A tryptophan, the only one in its chain, marked one end of the binding site on this target, a four helix bundle protein from Imperialibacter. From there the site ran along two helices, with nonpolar side chains bordered by acidic ones.

Target sequence: MKHNFEKLNIWQEAVDLAVEVCLEVDNSRNFALKDQLTRSSISVPSNIAEGCERQTPKEFSRFLNISGGSAGEVRTQLIIAKRINQIDESKADSLVDRYRKLSSQIYAFKKKLEV

Starting minibinder, 89 residues: MTQEEKIERLEEFAQGLAWVAIRLSKEQNISLETAVEAMLKKLLGEDSELAKASKSAFVDLAQAYVDGDEEAIEEAKEEIDEIIEEFRQ

Backbone model:
């Protein structure tokens, strides 16, 4: 089962978003926020990939739940980062919107796995 | 951050870290090694012995993904698991 998750739109967007978040917080002096955003953003694609390599749709669905939770966490942290001026407002708004769409896509994909 | 917390992060993020490093390498026009090092530093901290010990294995994993080499992927994952177990003691 090689590279199956690489073809998933949810995984591709999750990786792209993680890179953008990590680059956007590089200049932040708020180390706790930087650490939280870095971890949460990497967790999204990590759990999609892990679930895809599992043997059953039920296990895949469980990892998609974790991934969806991490995406929500990133959205919250981006909103906070914007409000305390640690990230550009326009960039934060764009990333929040993309994570909101990603969360919906993860949920929709998960529903297809659950008979 | 404790050693146990660092280990848990590597266990949770291993595949995602490799793929984010691959994408970062392409977007920033830097080597896989530089991208992996940057991501391990962000995840585990600047002076992490675990990051230093695992860098080569994560570079191998990232390269194996780029090559589409399933055997190399499994070997790199096993190496990462062995390093994690060594540090868990």

All structures and binding outcomes here were computed, with no measured affinities behind them.

At the start, the binder's first helix made most of the contacts, placing Trp19 against the target's Trp11 and Phe13 against its Ile42. Each mutant was compared with its parent, the best design up to that point. Mutations always refer to the binder.

## Mutant 1: p.Arg23Gln and p.Leu43Ala

Together, p.Arg23Gln and p.Leu43Ala made binding far less likely, by the model. Arg23 had rested on target Val15 and Val19 and formed a salt bridge with Asp16, while Leu43, on the binder's second helix, had grazed target Arg39 and Ile42. The mutant could not be placed reliably, and either the lost charge or the lost bulk could have been responsible.

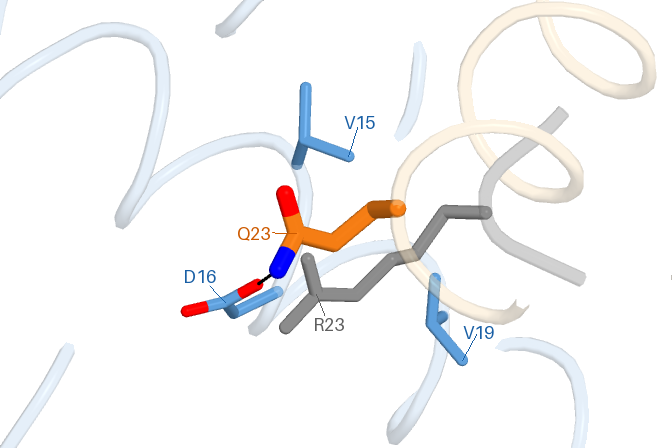
Close-up of p.Arg23Gln, with the old side chain gray, the new one orange, and target Val15, Asp16 and Val19 blue. Throughout, dashed lines are the polar contacts of just the one model drawn; only those that persist from model to model count as bonds in the text.

## Mutant 2: p.Phe58Ala

The p.Phe58Ala mutant was expected to be a much stronger binder and became the parent. Neither side chain at this third-helix position touched the target steadily, and hydrogen bonds to target Glu53 and Ser46 were lost elsewhere. The contacts did not explain the gain; a change in the binder's own packing was one possibility.

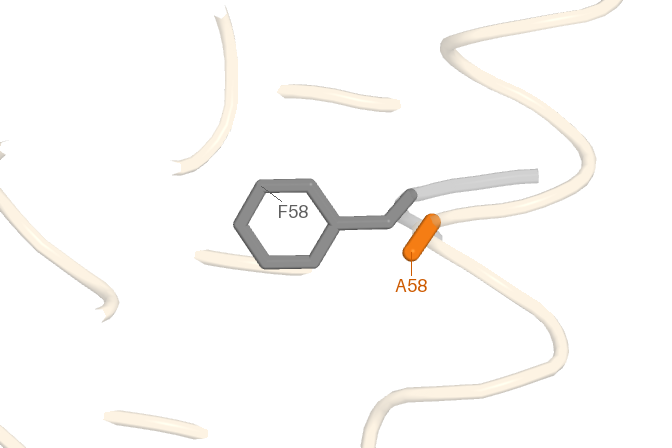
The site of p.Phe58Ala, with no target residue near enough to draw.

## Mutant 3: p.Phe13Arg

With p.Phe13Arg, the model found binding much less likely. The phenyl ring had lain against target Arg39, Ile42, Ser43 and Ser46, whereas arginine gave no dependable complex. A positive charge probably fitted poorly against nonpolar Ile42 and beside the like charge of Arg39.

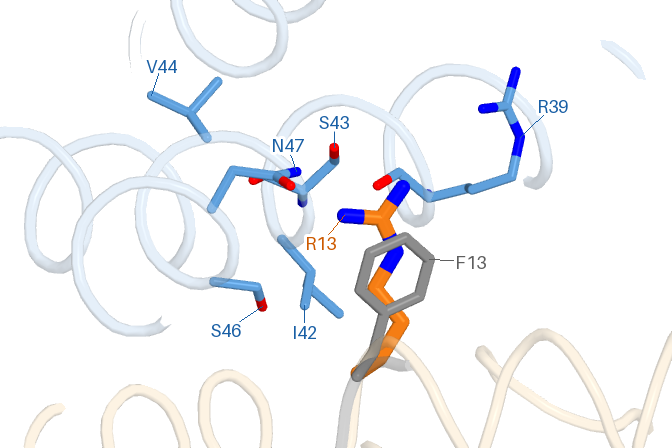
p.Phe13Arg laid onto the parent's pose, near target Arg39, Ile42, Ser43 and Ser46.

## Mutant 4: p.Arg23Phe and p.Gly68Pro

A far weaker binder was expected from p.Arg23Phe with p.Gly68Pro. Phenylalanine could not keep arginine's salt bridge to target Asp16. Proline restricted a binder loop where Gly68 had shared a backbone hydrogen bond with target Met1. No credible docking emerged, and the two effects could not be separated.

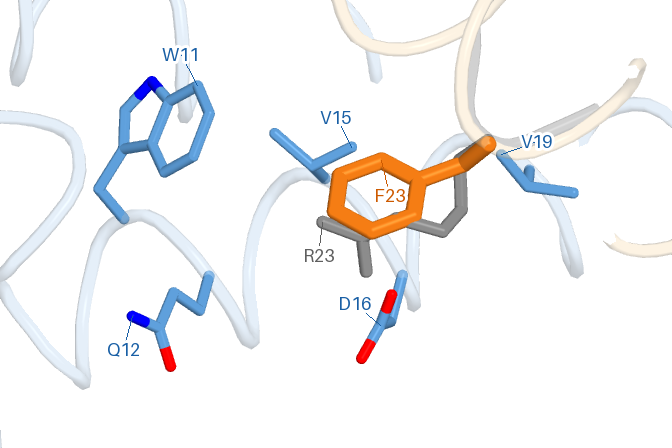
p.Arg23Phe superimposed on the parent's pose, beside target Val15, Asp16 and Val19.

## Mutant 5: p.Lys42Asn

By the model, p.Lys42Asn left the design far less likely to bind. Lys42 had reached from the binder's second helix to pair with target Asp26, but the mutant's placement was uncertain. Short, neutral asparagine presumably gave up the salt bridge and offered little packing in return.

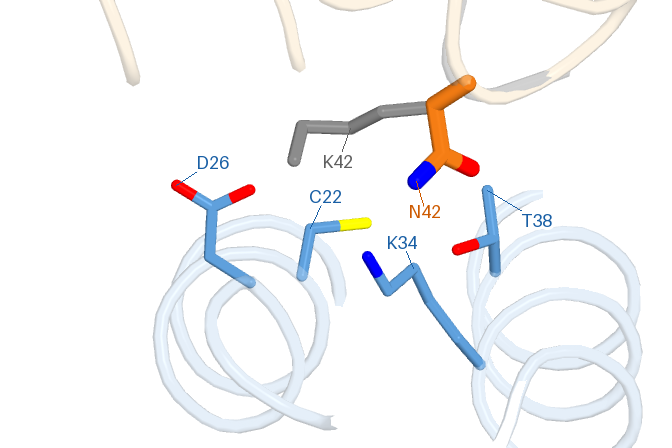
p.Lys42Asn on the parent's pose, with target Cys22, Asp26, Lys34 and Thr38.

## Mutant 6: p.Gly16Ala

The mutation p.Gly16Ala was expected to give a stronger binder and was carried forward. Glycine had only brushed target Ile42 and Ser46; alanine settled against Ser46. Binder Met39 shifted from target Ile42 to Cys22, and binder Trp19 lost touch with target Phe5. The added methyl group may have filled a small gap and steadied the first helix, since alanine favors helices more than glycine does.

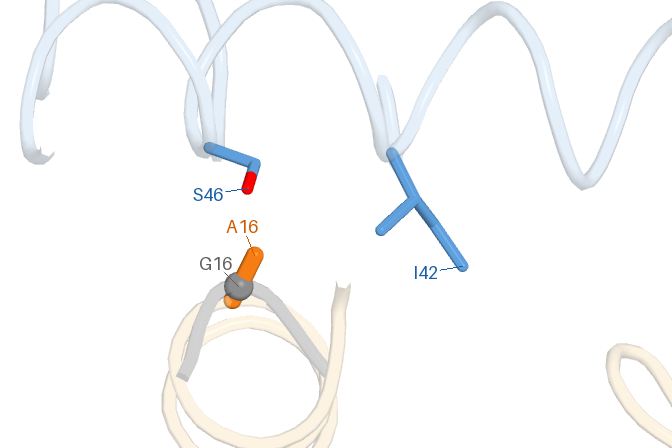
p.Gly16Ala opposite target Ile42 and Ser46.

## Mutant 7: p.Phe13Met

Predicted binding was about the same after p.Phe13Met, so the parent stayed. Methionine kept the ring's contacts with target Ile42 and Ser43 but not those with Arg39 and Ser46, and some packing on target Val19 and Cys22 lapsed elsewhere. Set beside the arginine result, this suggested that nonpolar character mattered more here than aromaticity.

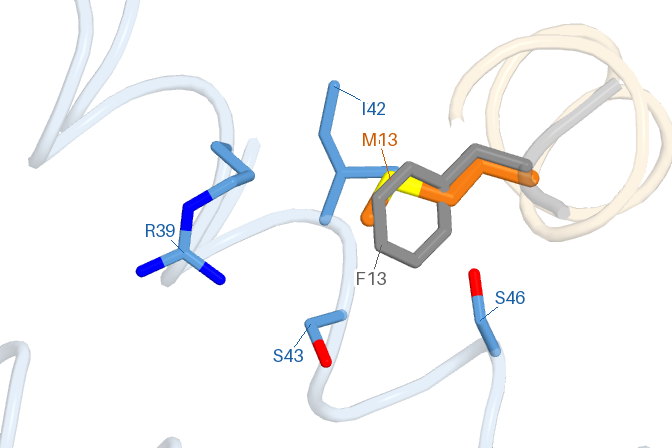
p.Phe13Met among target Arg39, Ile42, Ser43 and Ser46.

## Mutant 8: p.Glu27Arg and p.Ala38Lys

The mutant combining p.Glu27Arg and p.Ala38Lys was more likely to bind, by the model, and became the parent. Late in the binder's first helix, Glu27 had scarcely reached target Val19. Arginine lay along target Val19 and Leu23 and formed a salt bridge with Glu20, using both its hydrocarbon stem and its charged tip.

Elsewhere, binder Lys42 gained a hydrogen bond to the backbone of target Cys22, and binder Arg23 left target Val19. Position 38, on the second helix, had no steady contact before or after. The contacts thus pointed toward Arg27, but neither mutation was tested alone.

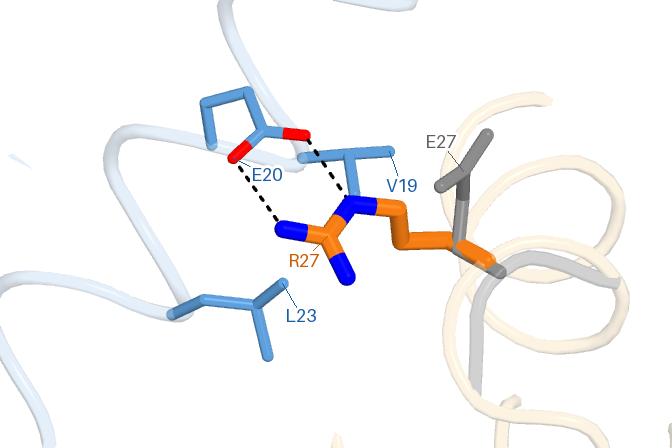
p.Glu27Arg beside target Val19, Glu20 and Leu23.

## Mutant 9: p.Arg27Lys

The p.Arg27Lys mutant was expected to bind about as well as its parent and was not kept. Lysine preserved the bridge to target Glu20 and the contact with Leu23, leaning on Glu20 in place of Val19. Binder Glu70 also picked up target Met1. Either long, positive side chain appeared to suit position 27.

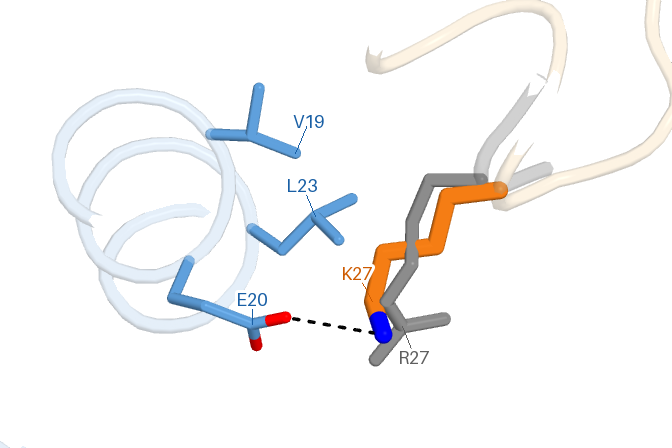
p.Arg27Lys with target Val19, Glu20 and Leu23.

## Mutant 10: p.Val20Leu and p.Arg23His

Pairing p.Val20Leu with p.Arg23His sharply lowered the modelled likelihood of binding. Binder Val20 had sat against target Ala18 and Val19, and binder Arg23 against target Val15 and Asp16. No trustworthy arrangement remained. Leucine may have crowded the interface, or the shorter, mostly neutral histidine may have lost the salt bridge.

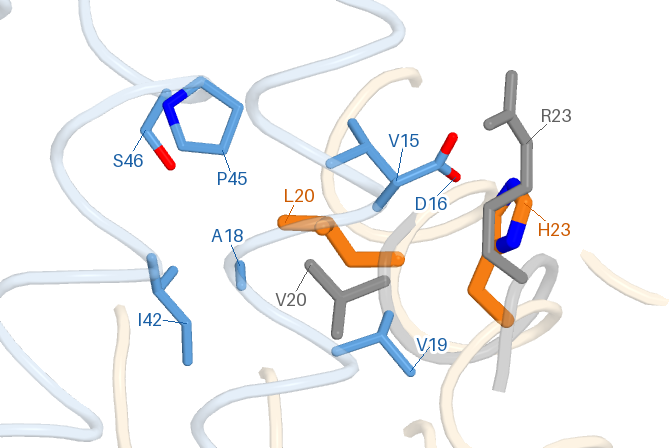
p.Val20Leu and p.Arg23His near target Val15, Asp16, Ala18 and Val19.

## Mutant 11: p.Leu43Glu

The design carrying p.Leu43Glu was expected to be a much weaker binder. Leucine had made only glancing contact with target Thr38 and Ile42, yet glutamate left no convincing complex. Such light contacts hardly explained the loss, although partly burying a charge could have been costly.

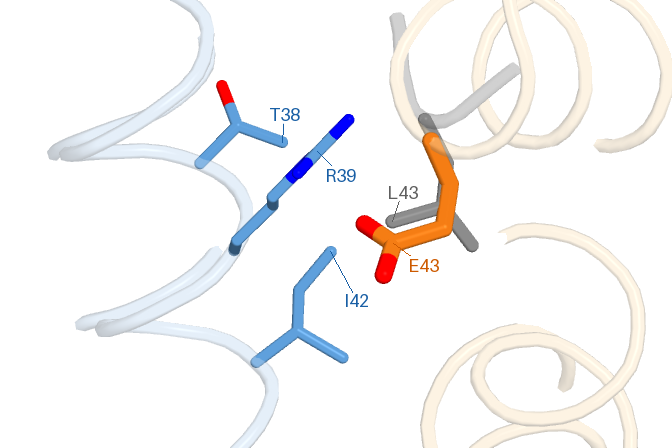
p.Leu43Glu facing target Thr38, Arg39 and Ile42.

## Mutant 12: p.Val20Trp

Binding became far less likely, by the model, with p.Val20Trp. Valine had fitted against target Ala18 and Val19, while the tryptophan mutant had no well-defined position on the target. The bulky indole probably found too little room between the helices.

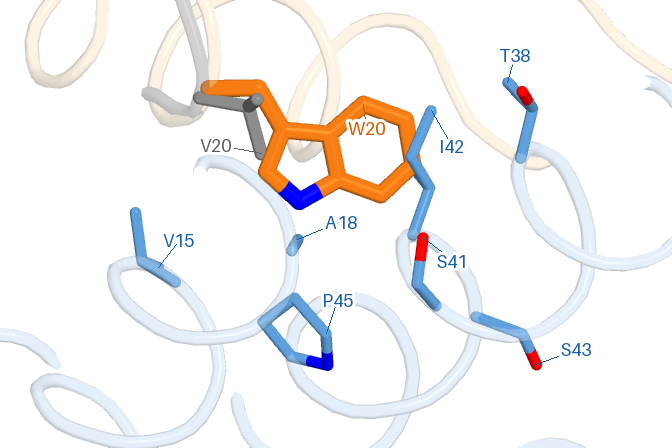
p.Val20Trp overlaid on the parent's pose, amid target Val15, Ala18, Ile42 and Pro45.

## Mutant 13: p.Gln28Ile and p.Lys42Phe

Expected binding hardly changed with p.Gln28Ile and p.Lys42Phe, and the parent was retained. Isoleucine touched target Leu23 as glutamine had. Phenylalanine gave up lysine's salt bridge and hydrogen bond but spread across target Cys22, Asp26, Lys34 and Thr38, while binder Phe13 lost target Arg39. Broader packing may have compensated in a way asparagine could not, though Ile28 might also have contributed.

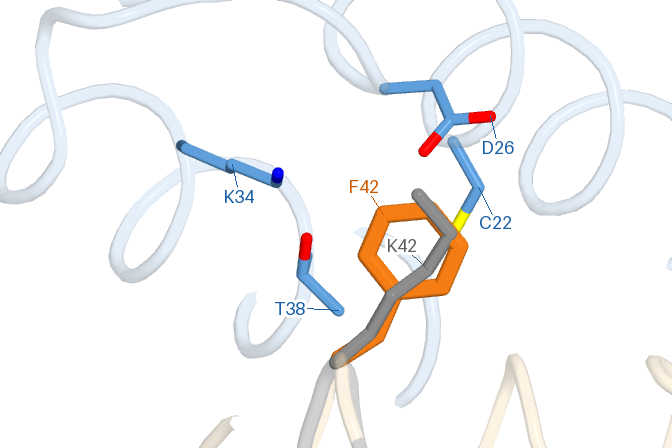
p.Lys42Phe against target Cys22, Asp26, Lys34 and Thr38.

## Mutant 14: p.Trp19Tyr

The model judged p.Trp19Tyr about as likely to bind as the parent, which stayed. Like tryptophan, tyrosine rested on target Glu6 and Trp11, and it added contact with Phe5 and a hydrogen bond to Glu6. A smaller aromatic ring seemed sufficient, but the extra contacts brought no evident advantage.

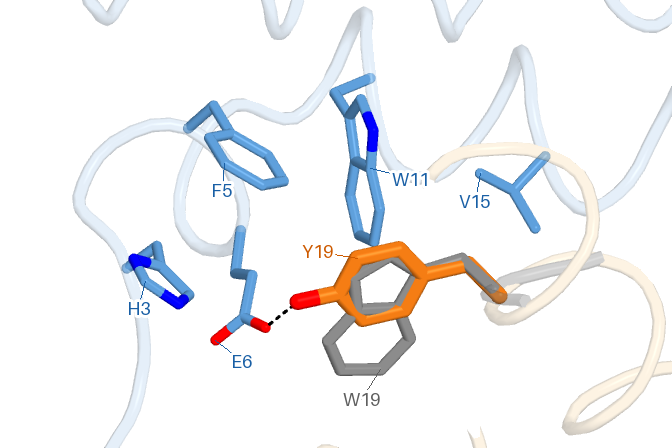
p.Trp19Tyr next to target Phe5, Glu6 and Trp11.

## Mutant 15: p.Glu70Arg

The charge reversal p.Glu70Arg left predicted binding essentially unchanged and was not adopted. Neither residue at this fourth-helix position held a lasting contact with the target, which probably explained the indifference.

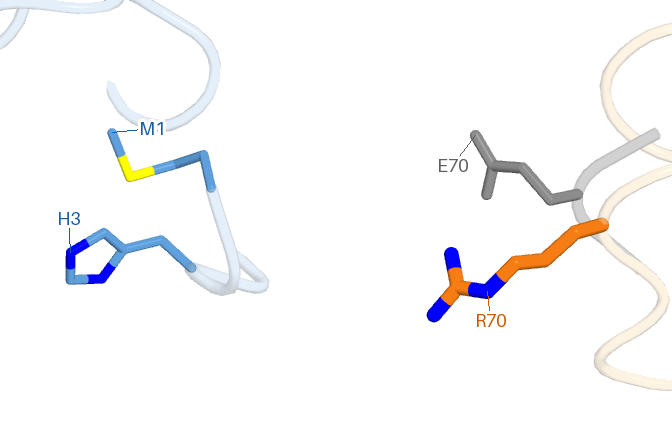
p.Glu70Arg with target Met1 and His3.

## Mutant 16: p.Leu24Phe and p.Leu43Tyr

With p.Leu24Phe and p.Leu43Tyr, the design was expected to be a far weaker binder. Leu24 had nestled against target Val19 and Leu23, and binder Leu43 had skimmed target Thr38 and Ile42. The mutant could not be docked with confidence. Either ring might have been too large for the space a leucine had occupied.

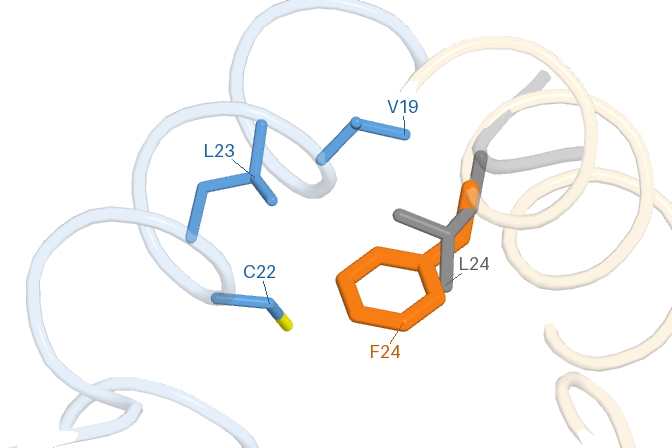
p.Leu24Phe near target Val19, Cys22 and Leu23.

## Mutant 17: p.Trp19Ile

A much weaker binder was predicted for p.Trp19Ile. Isoleucine still touched target Trp11 but exchanged Glu6 for Val15. Binder Gln15 lost target Phe5, while binder Arg23 gained a hydrogen bond to target Gln12. Since tyrosine had been tolerated, this position seemed to need a broad aromatic face, which a branched aliphatic chain could not supply.

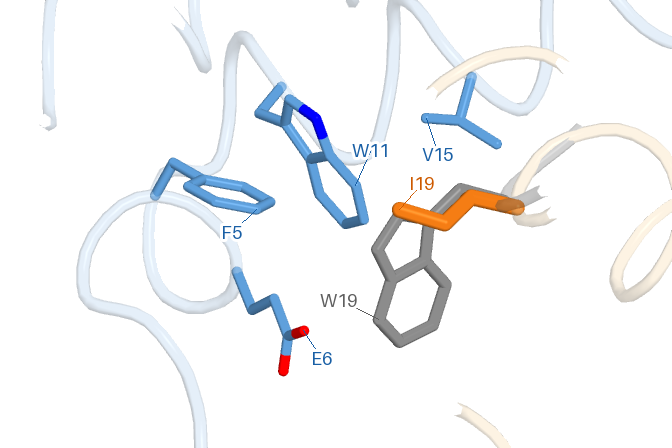
p.Trp19Ile among target Phe5, Glu6, Trp11 and Val15.

## Mutant 18: p.Ala16Ser and p.Leu17Arg

The model made binding far less likely for p.Ala16Ser with p.Leu17Arg. Alanine had pressed on target Ser46, and leucine had just reached target Ile42; the mutant gave no reliable binding geometry. Charge near that nonpolar patch was a plausible cause, but serine's polarity and lower helix preference could not be excluded.

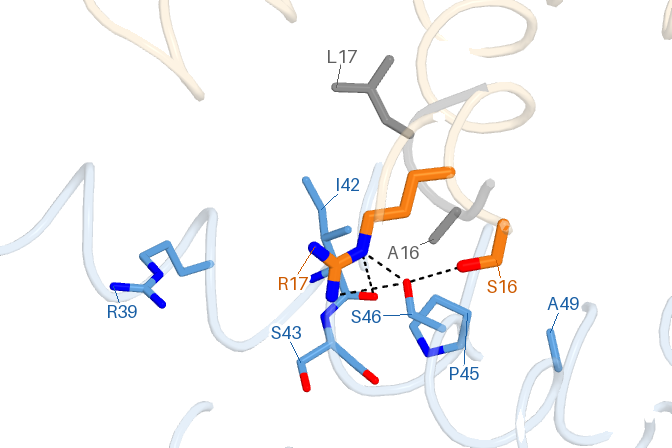
p.Ala16Ser and p.Leu17Arg near target Arg39, Ile42 and Ser46.

## What the target favored

The best design overall was mutant 8, which carried p.Gly16Ala, p.Glu27Arg, p.Ala38Lys and p.Phe58Ala and was expected to be a much stronger binder than the start.

Final sequence: MTQEEKIERLEEFAQALAWVAIRLSKRQNISLETAVEKMLKKLLGEDSELAKASKSAAVDLAQAYVDGDEEAIEEAKEEIDEIIEEFRQ

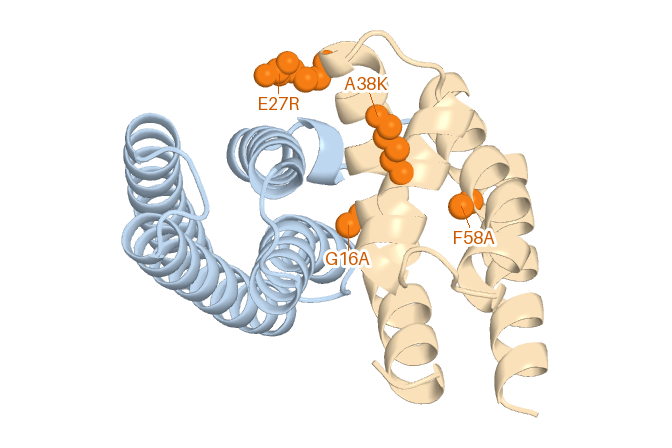
The final complex, with the target pale blue, the binder pale orange, and side chains that differ from the start as orange spheres.

The predictions favored a first helix with a closely fitted nonpolar face. It carried phenylalanine or methionine at 13 against target Ile42, alanine at 16 against target Ser46, and tryptophan or tyrosine at 19 against target Trp11. Compact Val20 and Leu24 on the binder covered the patch around target Val19.

Along the edges, the favored design met the target's acids with long, positive side chains: Arg9 with target Asp35, Arg23 with target Asp16, arginine or lysine at 27 with target Glu20, and Lys42 with target Asp26. The evidence varied, since Arg9 was never mutated, Arg23 was never mutated alone, and phenylalanine served at 42 alongside Ile28. Away from the interface, alanine was strongly preferred to phenylalanine at 58, for reasons the contacts did not reveal.

The predictions argued against arginine at binder position 13 or glutamate at 43, both near target Ile42. They also disfavored trading the ring at 19 for isoleucine, enlarging 20 to tryptophan, and shortening 42 to asparagine.